# Sixteen Letters on a Sigma Factor: Reading a Binder Edit by EditThe target is RNA polymerase, sigma-24 subunit, ECF subfamily, from Bacteroidales.

Target sequence: MKIDASVIQRLSQGDREAYTAVFREYYAPLVVYSSRIVKEREIAEDIVQEFFCYLWKQRRQLAEMHSFTTYLYRSIHNRLLNYLRDRRGIPIEDQDMLKEDDFVGRMMEEEVYRELYDAVRRLPARCRDIFILKLDGADNRDIARQLDITEETVRSQLRRGKEILRRKLTAALGLSLFILICQGRFGKWIDSE

Starting binder sequence: MTKEEFKKKLKDFVENHWDKSSPEEKIKAFFGALIYDDEDDEELDDLIYEVAYKVLTDYEKNQ

The predicted pose of the binder on its target:
């Protein structure tokens, strides 16, 4: 069942059938998103389940919600960042980027480029070195020879680099972009044929 | 959308639309490529790095 404003209004008023519909529509996508960030499916499921309990408890606030889907993913995103901070003891500064903007792809053009550039520069040194050689056009065999490592190690490090970039871009760009991509909506060039 | 449809659209985007597209559209293309990535597809793998190169080059020129 598609989730529209009437379903959200019913949820805000305590309708359990509306709550079940929201859970059925969003649980799997939220777990997929969360799993890409925390890398442990069990933890992702726990965080999403805790969020749905919180959503039920705070349901009355939903009546004034501008965009429900954005709220869901922003809320999950913040919980994931808090989990990562608590596990690692490292502050996650990009929470301030999400506080009052609509983050729904109105991100300033310069900020979007900067996030990708910073993500590449923050790769672990070995991973970054291999990734940069690949960007410059070297094939895996040449990289392996140049660095005196196996081709399998090159592939493993490239996989690691892509995974790190995916996680950082998801965290930095916000959930609106992730939702659009998961729904097959990337922009005018992808939707126009 | 299928991976093959996405690859076709991504290739067209890189070849024919890159210079007139917003940074947001460029990042969406790169992120989408990472979502569809399955290490066994050499064509998509090449596109991922080509798009990454172009995004990073655009950024350095705008510094």

Every complex here is a computed model, and every verdict on binding comes from scoring those models, not from a measurement.

1. Q: In the binder's third helix, Y49 lies against the target's F131, K134, L135 and L158, while nearby A52 only grazes the target's L135. Is the double edit Y to F at position 49 and A to L at position 52 expected to increase the affinity of the binder for the target?

A: Yes, a large increase is predicted, and both edits are carried forward. F49 keeps all four of the old contacts, while L52 now reaches the target's L116, F131 and L135. The likely reason is that a larger greasy side chain at 52 covers more of a greasy surface, though the two edits came together and their shares can't be separated.

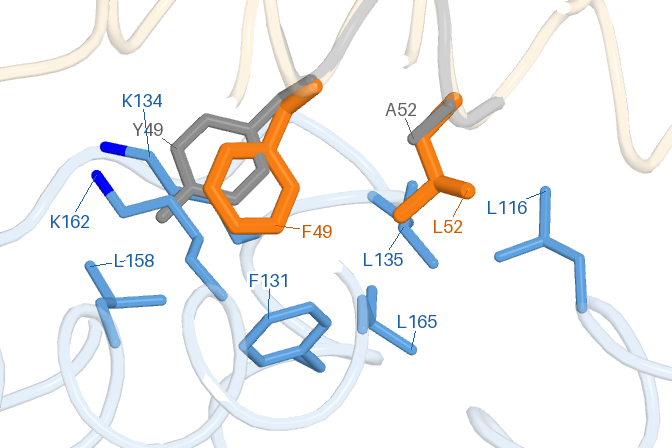
Y to F at position 49 and A to L at position 52, with the old side chains in gray, the new ones in orange and the target's L116, F131, K134, L135, L158, K162 and L165 in blue. The close-ups each come from a single predicted structure, whose polar contacts are dashed; the text follows the consensus of the predictions, so the two can differ.

2. Q: In the first helix, F6 rests on the target's F186 and I190, and D12 sits near the target's E193, which has the same negative charge. Is the variant with F to R at position 6 and D to S at position 12 a stronger binder?

A: No, it is predicted to be a much weaker binder, so the best design so far stands. Neither R6 nor S12 keeps a regular contact with the target, and the binder's M1, E25 and A29 lose theirs too. A new salt bridge from the binder's D46 to the target's K134 doesn't make up for it. Probably a charged arginine is a poor stand-in for an aromatic ring against F186 and I190.

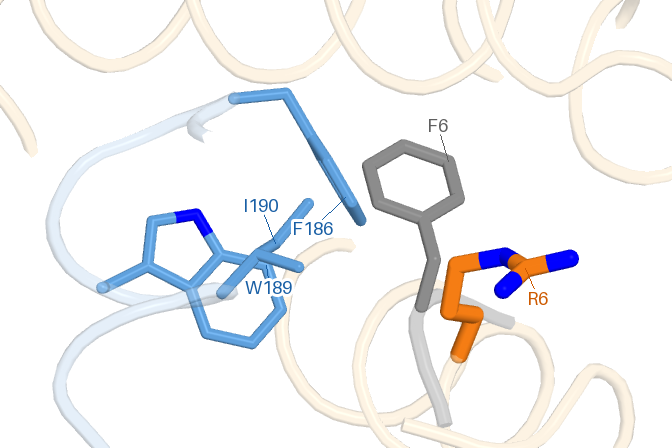
F to R at position 6, shown with the target's F186, W189 and I190.

3. Q: In the second helix, F30 touches the target's L116 and L169, and L34 touches the target's K162, L165 and R166. Describe how the variant with F to M at position 30 and L to R at position 34 binds the target compared with the best design so far.

A: It is predicted to bind far more weakly, and neither edit is kept. The model doesn't settle on a trustworthy placement for this variant, so no new contacts can be read from it. One plausible cause is charge: R34 would bring a positive side chain towards the target's K162 and R166, which are positive already. What M30 contributes is unknown.

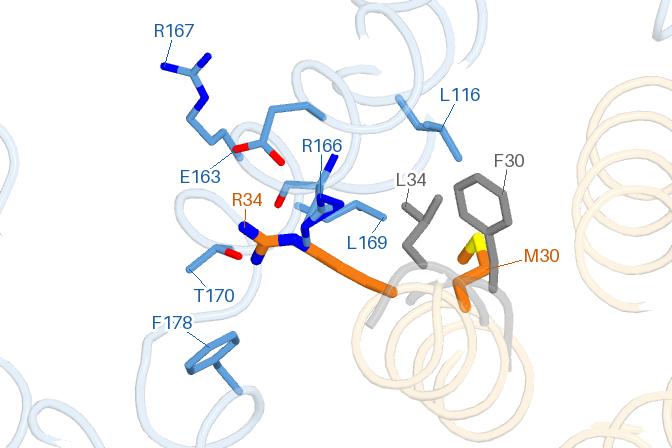
F to M at position 30 and L to R at position 34, laid onto the earlier design's pose, with the target's L116, E163, R166, R167, L169, T170 and F178.

4. Q: F49 now covers the target's F131, K134, L135 and L158, and Y53, one helix turn further on, only brushes the target's L135. In what direction, if any, would F to M at position 49 with Y to F at position 53 move binding to the target?

A: Downward, and by a large step, according to the prediction; the best design so far is unchanged. M49 still touches F131, K134 and L135 but loses L158, while F53 makes a fuller contact with L135. The binder's P23 also gains the target's E109, and its D46 gains a salt bridge to K134. Losing one contact hardly explains so large a fall, so the cause stays open.

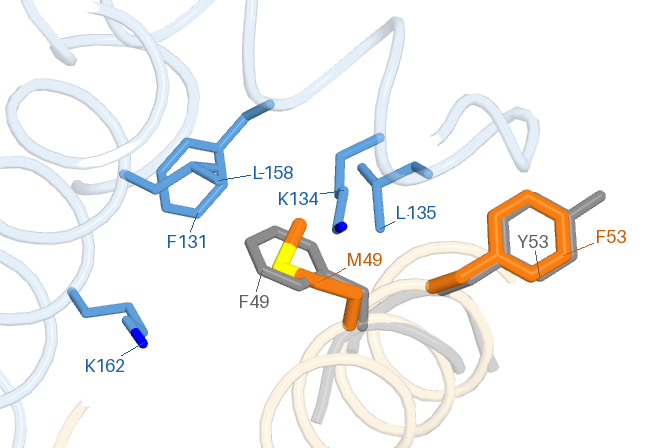
F to M at position 49 and Y to F at position 53, with the target's F131, K134, L135, L158 and K162.

5. Q: Two first-helix aromatics change here: F6, which touches the target's F186 and I190, and F13, which lies on the target's W189. Is binding to the target preserved in the variant with F to I at position 6 and F to L at position 13?

A: No, it's predicted to be reduced, and the best design so far stays as it was. Neither I6 nor L13 holds a regular contact, and the binder's K9 loses both its touch on I190 and its hydrogen bond to that residue's backbone. The smaller, non-aromatic side chains probably cover too little of this aromatic-rich patch. Some new contacts appear elsewhere, including K28 on W189, without rescuing the prediction.

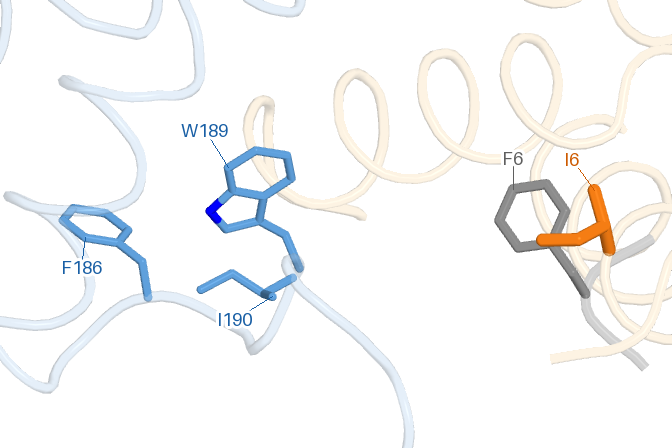
F to I at position 6, with the target's F186, W189 and I190.

6. Q: In the third helix, D45 forms salt bridges with the target's K134 and K162, and L52 touches the target's L116, F131 and L135. Is the double edit D to E at position 45 and L to Q at position 52 expected to increase the affinity of the binder for the target?

A: No; a large decrease is expected from the prediction, and neither edit is kept. The modelled placement is too uncertain to give new contacts. E45 keeps the negative charge, so the more natural suspect is Q52, which would set a polar side chain against a largely greasy patch. This variant alone can't prove that.

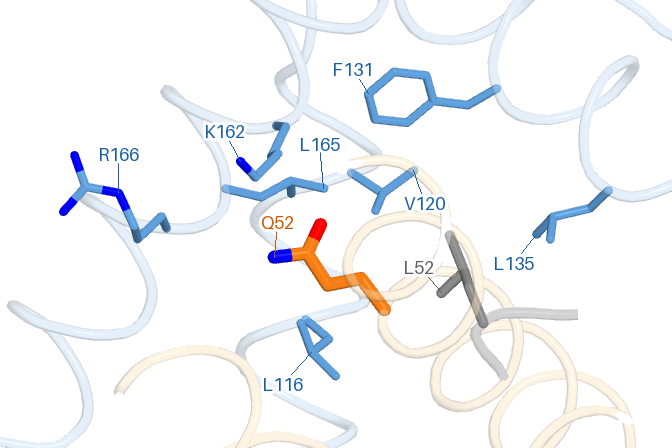
L to Q at position 52, with the target's L116, V120, F131, L135, K162, L165 and R166.

7. Q: D45, with its salt bridges to the target's K134 and K162, is edited again, this time alongside N62 near the end of the third helix, which has no regular contact with the target. Is the variant with D to E at position 45 and N to R at position 62 a stronger binder?

A: Yes, it is predicted to be stronger, and both edits join the best design so far. E45 keeps both salt bridges and also lies against K134. R62 forms a salt bridge with the target's E110 and touches Y113. Opposite charges meeting at both positions is the likely reason, with no way to divide the credit. E45 is evidently tolerated here, which adds to the suspicion of Q52 in the previous variant.

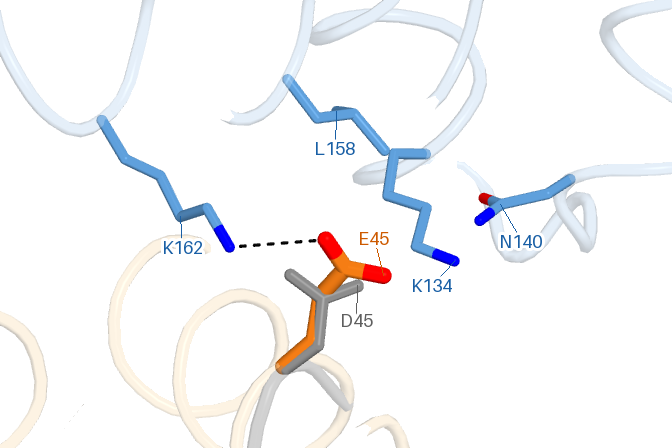
D to E at position 45, with the target's K134, N140, L158 and K162.

8. Q: F49 touches the target's F131, K134, L135 and L158, and L52 touches L116, F131 and L135. Describe how the variant with F to Y at position 49 and L to G at position 52 binds the target compared with the best design so far.

A: It is predicted to bind far more weakly, so F49 and L52 remain. No reliable placement emerges, and so no new contacts can be described. Y49 was the starting residue and differs from phenylalanine by one hydroxyl, whereas G52 has no side chain at all to cover the greasy patch. The glycine is the likelier culprit, but the pair was tested together.

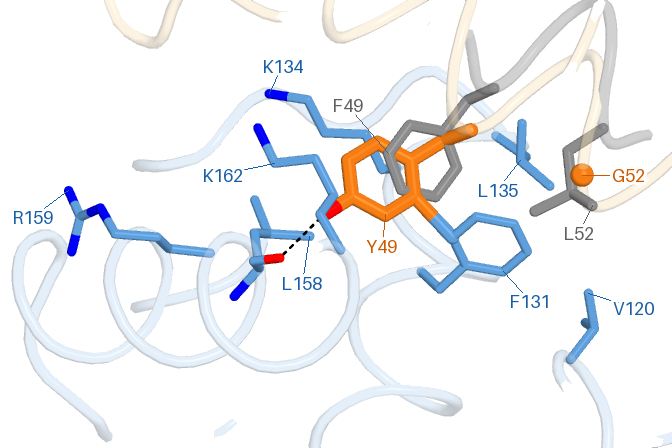
F to Y at position 49 and L to G at position 52, with the target's V120, F131, K134, L135, L158, R159 and K162.

9. Q: K28 in the second helix touches the target's L177, and V55 in the third touches the target's Y113. In what direction, if any, would K to Y at position 28 with V to F at position 55 move binding to the target?

A: Downward, by a large predicted margin, and neither edit is carried forward. The model has no dependable placement to offer, so the new contacts are unknown. Both edits bring in bulky aromatic rings, and one or both may simply not fit, but nothing here shows which.

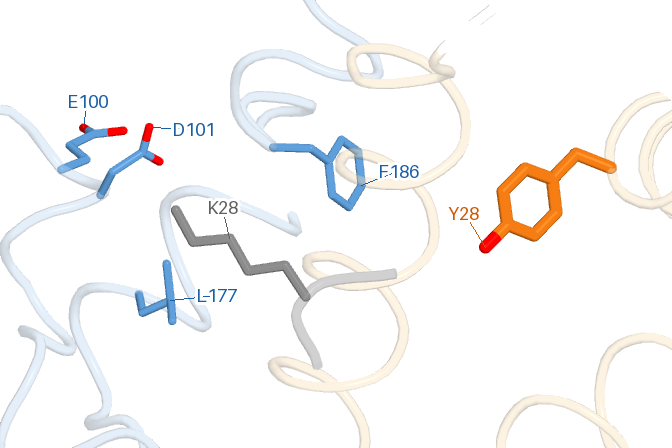
K to Y at position 28, laid onto the earlier design's pose, with the target's E100, D101, L177 and F186.

10. Q: P23, at the start of the second helix, touches the target's E109 and Y113. Y59, in the third, touches the target's Y113, R114 and Y117. Is binding to the target preserved in the variant with P to T at position 23 and Y to V at position 59?

A: No, it's predicted to be reduced, and P23 and Y59 stay. T23 keeps both old contacts, while V59 keeps Y113 and Y117 but loses R114. The smaller valine probably covers less of the target than tyrosine did. The binder's E24 also ends up near the target's D102, another negative charge, which may add to the loss.

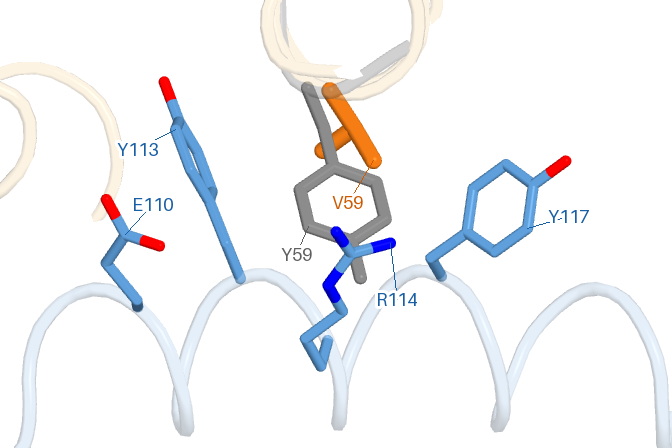
Y to V at position 59, with the target's E110, Y113, R114 and Y117.

11. Q: F31 in the second helix touches the target's L169, T170, L173, F178 and I181, and L52 touches L116, F131 and L135. Is the double edit F to L at position 31 and L to S at position 52 expected to increase the affinity of the binder for the target?

A: No; a large decrease is expected from the prediction, and the best design so far holds. The variant's placement can't be trusted, so its contacts go unread. S52 is small and polar where a greasy side chain had been, a likely source of trouble. L31 also gives up an aromatic ring, and its share can't be told apart.

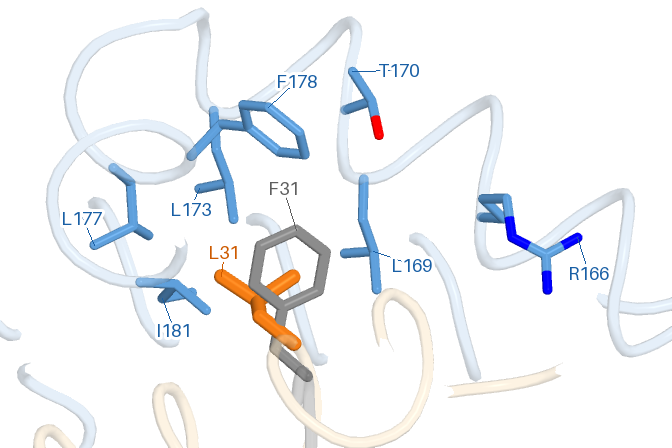
F to L at position 31, with the target's R166, L169, T170, L173, L177, F178 and I181.

12. Q: Two third-helix aromatics change together: F49, on the target's F131, K134, L135 and L158, and Y59, on the target's Y113, R114 and Y117. Is the variant with F to I at position 49 and Y to I at position 59 a stronger binder?

A: No, it is predicted to be a much weaker binder, and both aromatics are retained. Again the model finds no placement firm enough to show new contacts. Isoleucine is greasy but smaller and not aromatic, so the loss of two rings is a reasonable explanation, without saying which matters more.

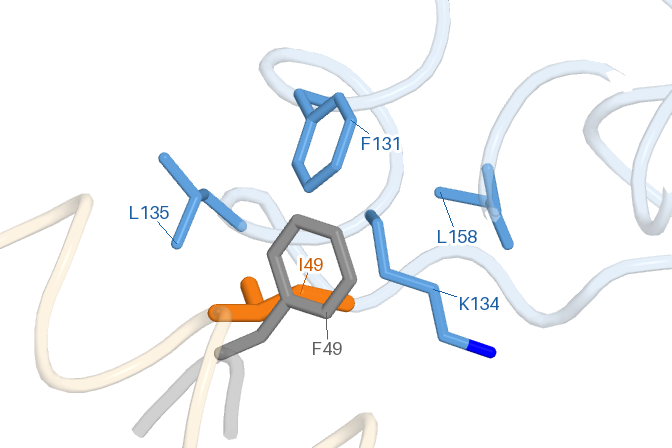
F to I at position 49, with the target's F131, K134, L135 and L158.

13. Q: K9 in the first helix touches the target's I190, and its side chain hydrogen-bonds to that residue's backbone. F49 touches the target's F131, K134, L135 and L158. Describe how the variant with K to E at position 9 and F to V at position 49 binds the target compared with the best design so far.

A: It is predicted to bind more weakly, and neither edit is kept. V49 holds on to K134 and L135 but loses F131 and L158, and the binder's L52 loses L135. E9 makes only a slight contact with F186, and the hydrogen bond to I190 is gone. Valine is probably too small to replace phenylalanine's coverage, though the change at position 9 may also count.

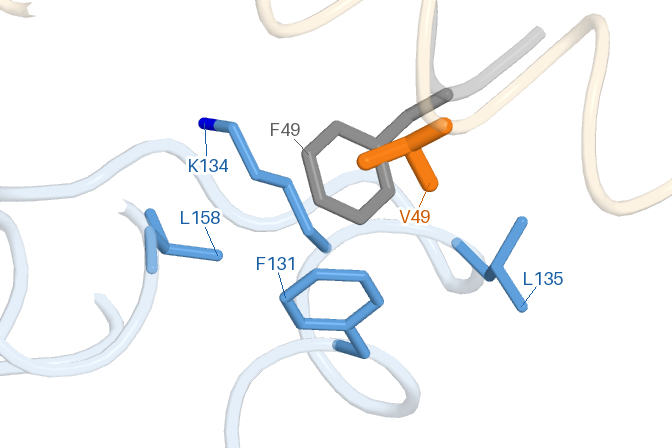
F to V at position 49, with the target's F131, K134, L135 and L158.

14. Q: E24 in the second helix sits near the target's E109, so two negative charges face each other. F31 touches the target's L169, T170, L173, F178 and I181. In what direction, if any, would E to M at position 24 with F to H at position 31 move binding to the target?

A: Upward, the prediction says, and both edits are carried forward. M24 now rests against E109 without a charge of its own. H31 keeps L169, T170 and L173 and gains a hydrogen bond to T170, at the cost of F178 and I181; the binder's I35 loses I181 as well. Relief of the charge clash and the new hydrogen bond are both plausible reasons, and the pair can't be split.

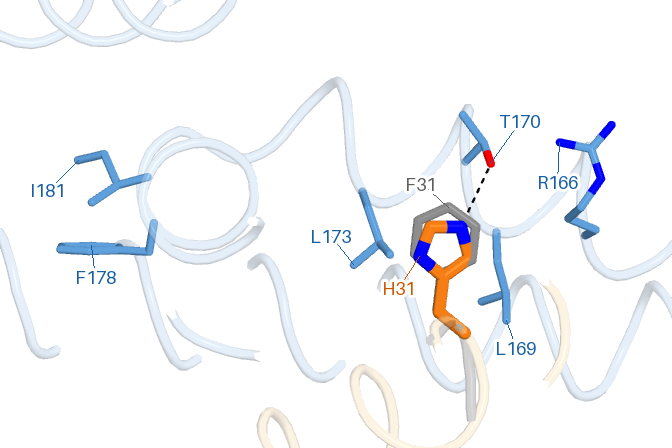
F to H at position 31, with the target's R166, L169, T170, L173, F178 and I181.

15. Q: L10 in the first helix has no regular contact with the target, while F49 touches F131, K134, L135 and L158. Is binding to the target preserved in the variant with L to Q at position 10 and F to E at position 49?

A: No, it's predicted to be greatly reduced, and the best design so far is unchanged. The modelled placement is too unsure to reveal new contacts. E49 might have been drawn to the positive K134, but it would also put a charge among F131, L135 and L158, which is probably costly. Any effect of Q10 is hidden behind it.

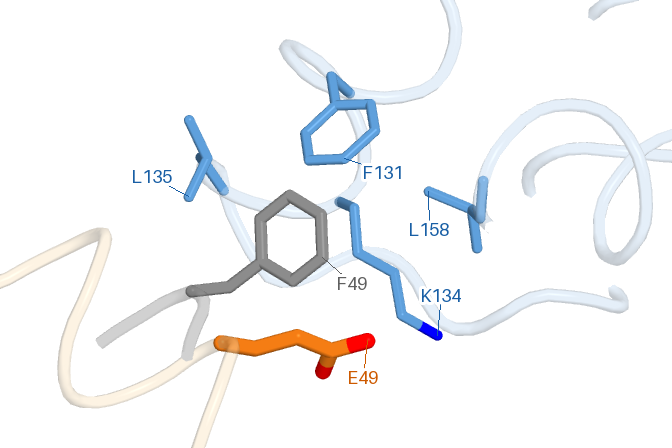
F to E at position 49, with the target's F131, K134, L135 and L158.

16. Q: K9 now comes only lightly near the target's S192, and F30 touches the target's L116 and L169. Is the double edit K to R at position 9 and F to I at position 30 expected to increase the affinity of the binder for the target?

A: No; a decrease is expected from the prediction, and neither edit is kept. R9 has no regular contact, and I30 only skims L116 and L169. Since K9 had little contact to lose, the weaker coverage by the smaller I30 is the likelier reason, though it isn't isolated.

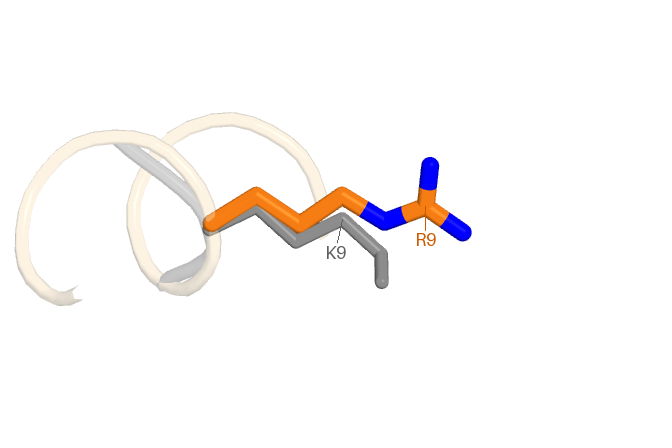
K to R at position 9, with the old binder laid onto the new pose and no target residue close enough to be drawn.

The best design overall is the one that took in M24 and H31. It differs from the start by six edits: E to M at 24, F to H at 31, D to E at 45, Y to F at 49, A to L at 52 and N to R at 62. It is predicted to bind far better than the start.

Final binder sequence: MTKEEFKKKLKDFVENHWDKSSPMEKIKAFHGALIYDDEDDEELEDLIFEVLYKVLTDYEKRQ

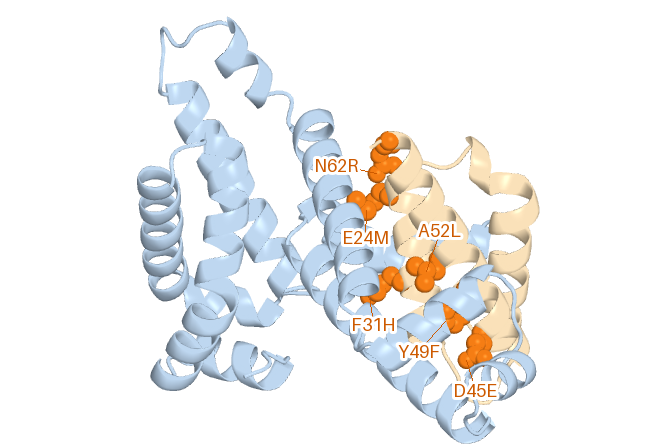
The whole final complex, with the target in pale blue, the binder in pale orange and the side chains that differ from the start as orange spheres.

## What this target wants from a binder

The predictions favor a greasy core on the binder's third helix. Position 49 faces the target's F131, K134, L135 and L158, and phenylalanine is the favored choice: every variant that replaced it, with M, Y, I, V or E, fell, though always with a second edit alongside. Position 52 faces L116, F131 and L135 and favors leucine; Q, G and S all sat in variants that fell far. Position 59 favors tyrosine against Y113, R114 and Y117, since V and I both appeared in weaker variants.

On the second helix, F30 is favored over M or I against L116 and L169, again with partners in play. L34 is best left greasy, because the nearby K162 and R166 make another positive charge a risk. Position 31 accepts histidine, which can hydrogen-bond to T170 while keeping much of the greasy contact.

Around that core, charge should be matched. An acid at 45 suits K134 and K162, and in the final model E45 also hydrogen-bonds to N140. D37 and E39 pair with K162 and R159, though neither was edited. Arginine at 62 suits E110, while an acid at 24 is better avoided beside E109.

The first helix is less settled. F13 still covers W189 in the final model, and replacing F6 or F13 came with weaker predictions, but F6 and K9 have no clear contact there. The main things to avoid are polar or very small side chains at 52, the loss of aromatic rings at 49 and 59, and charges placed beside their own kind.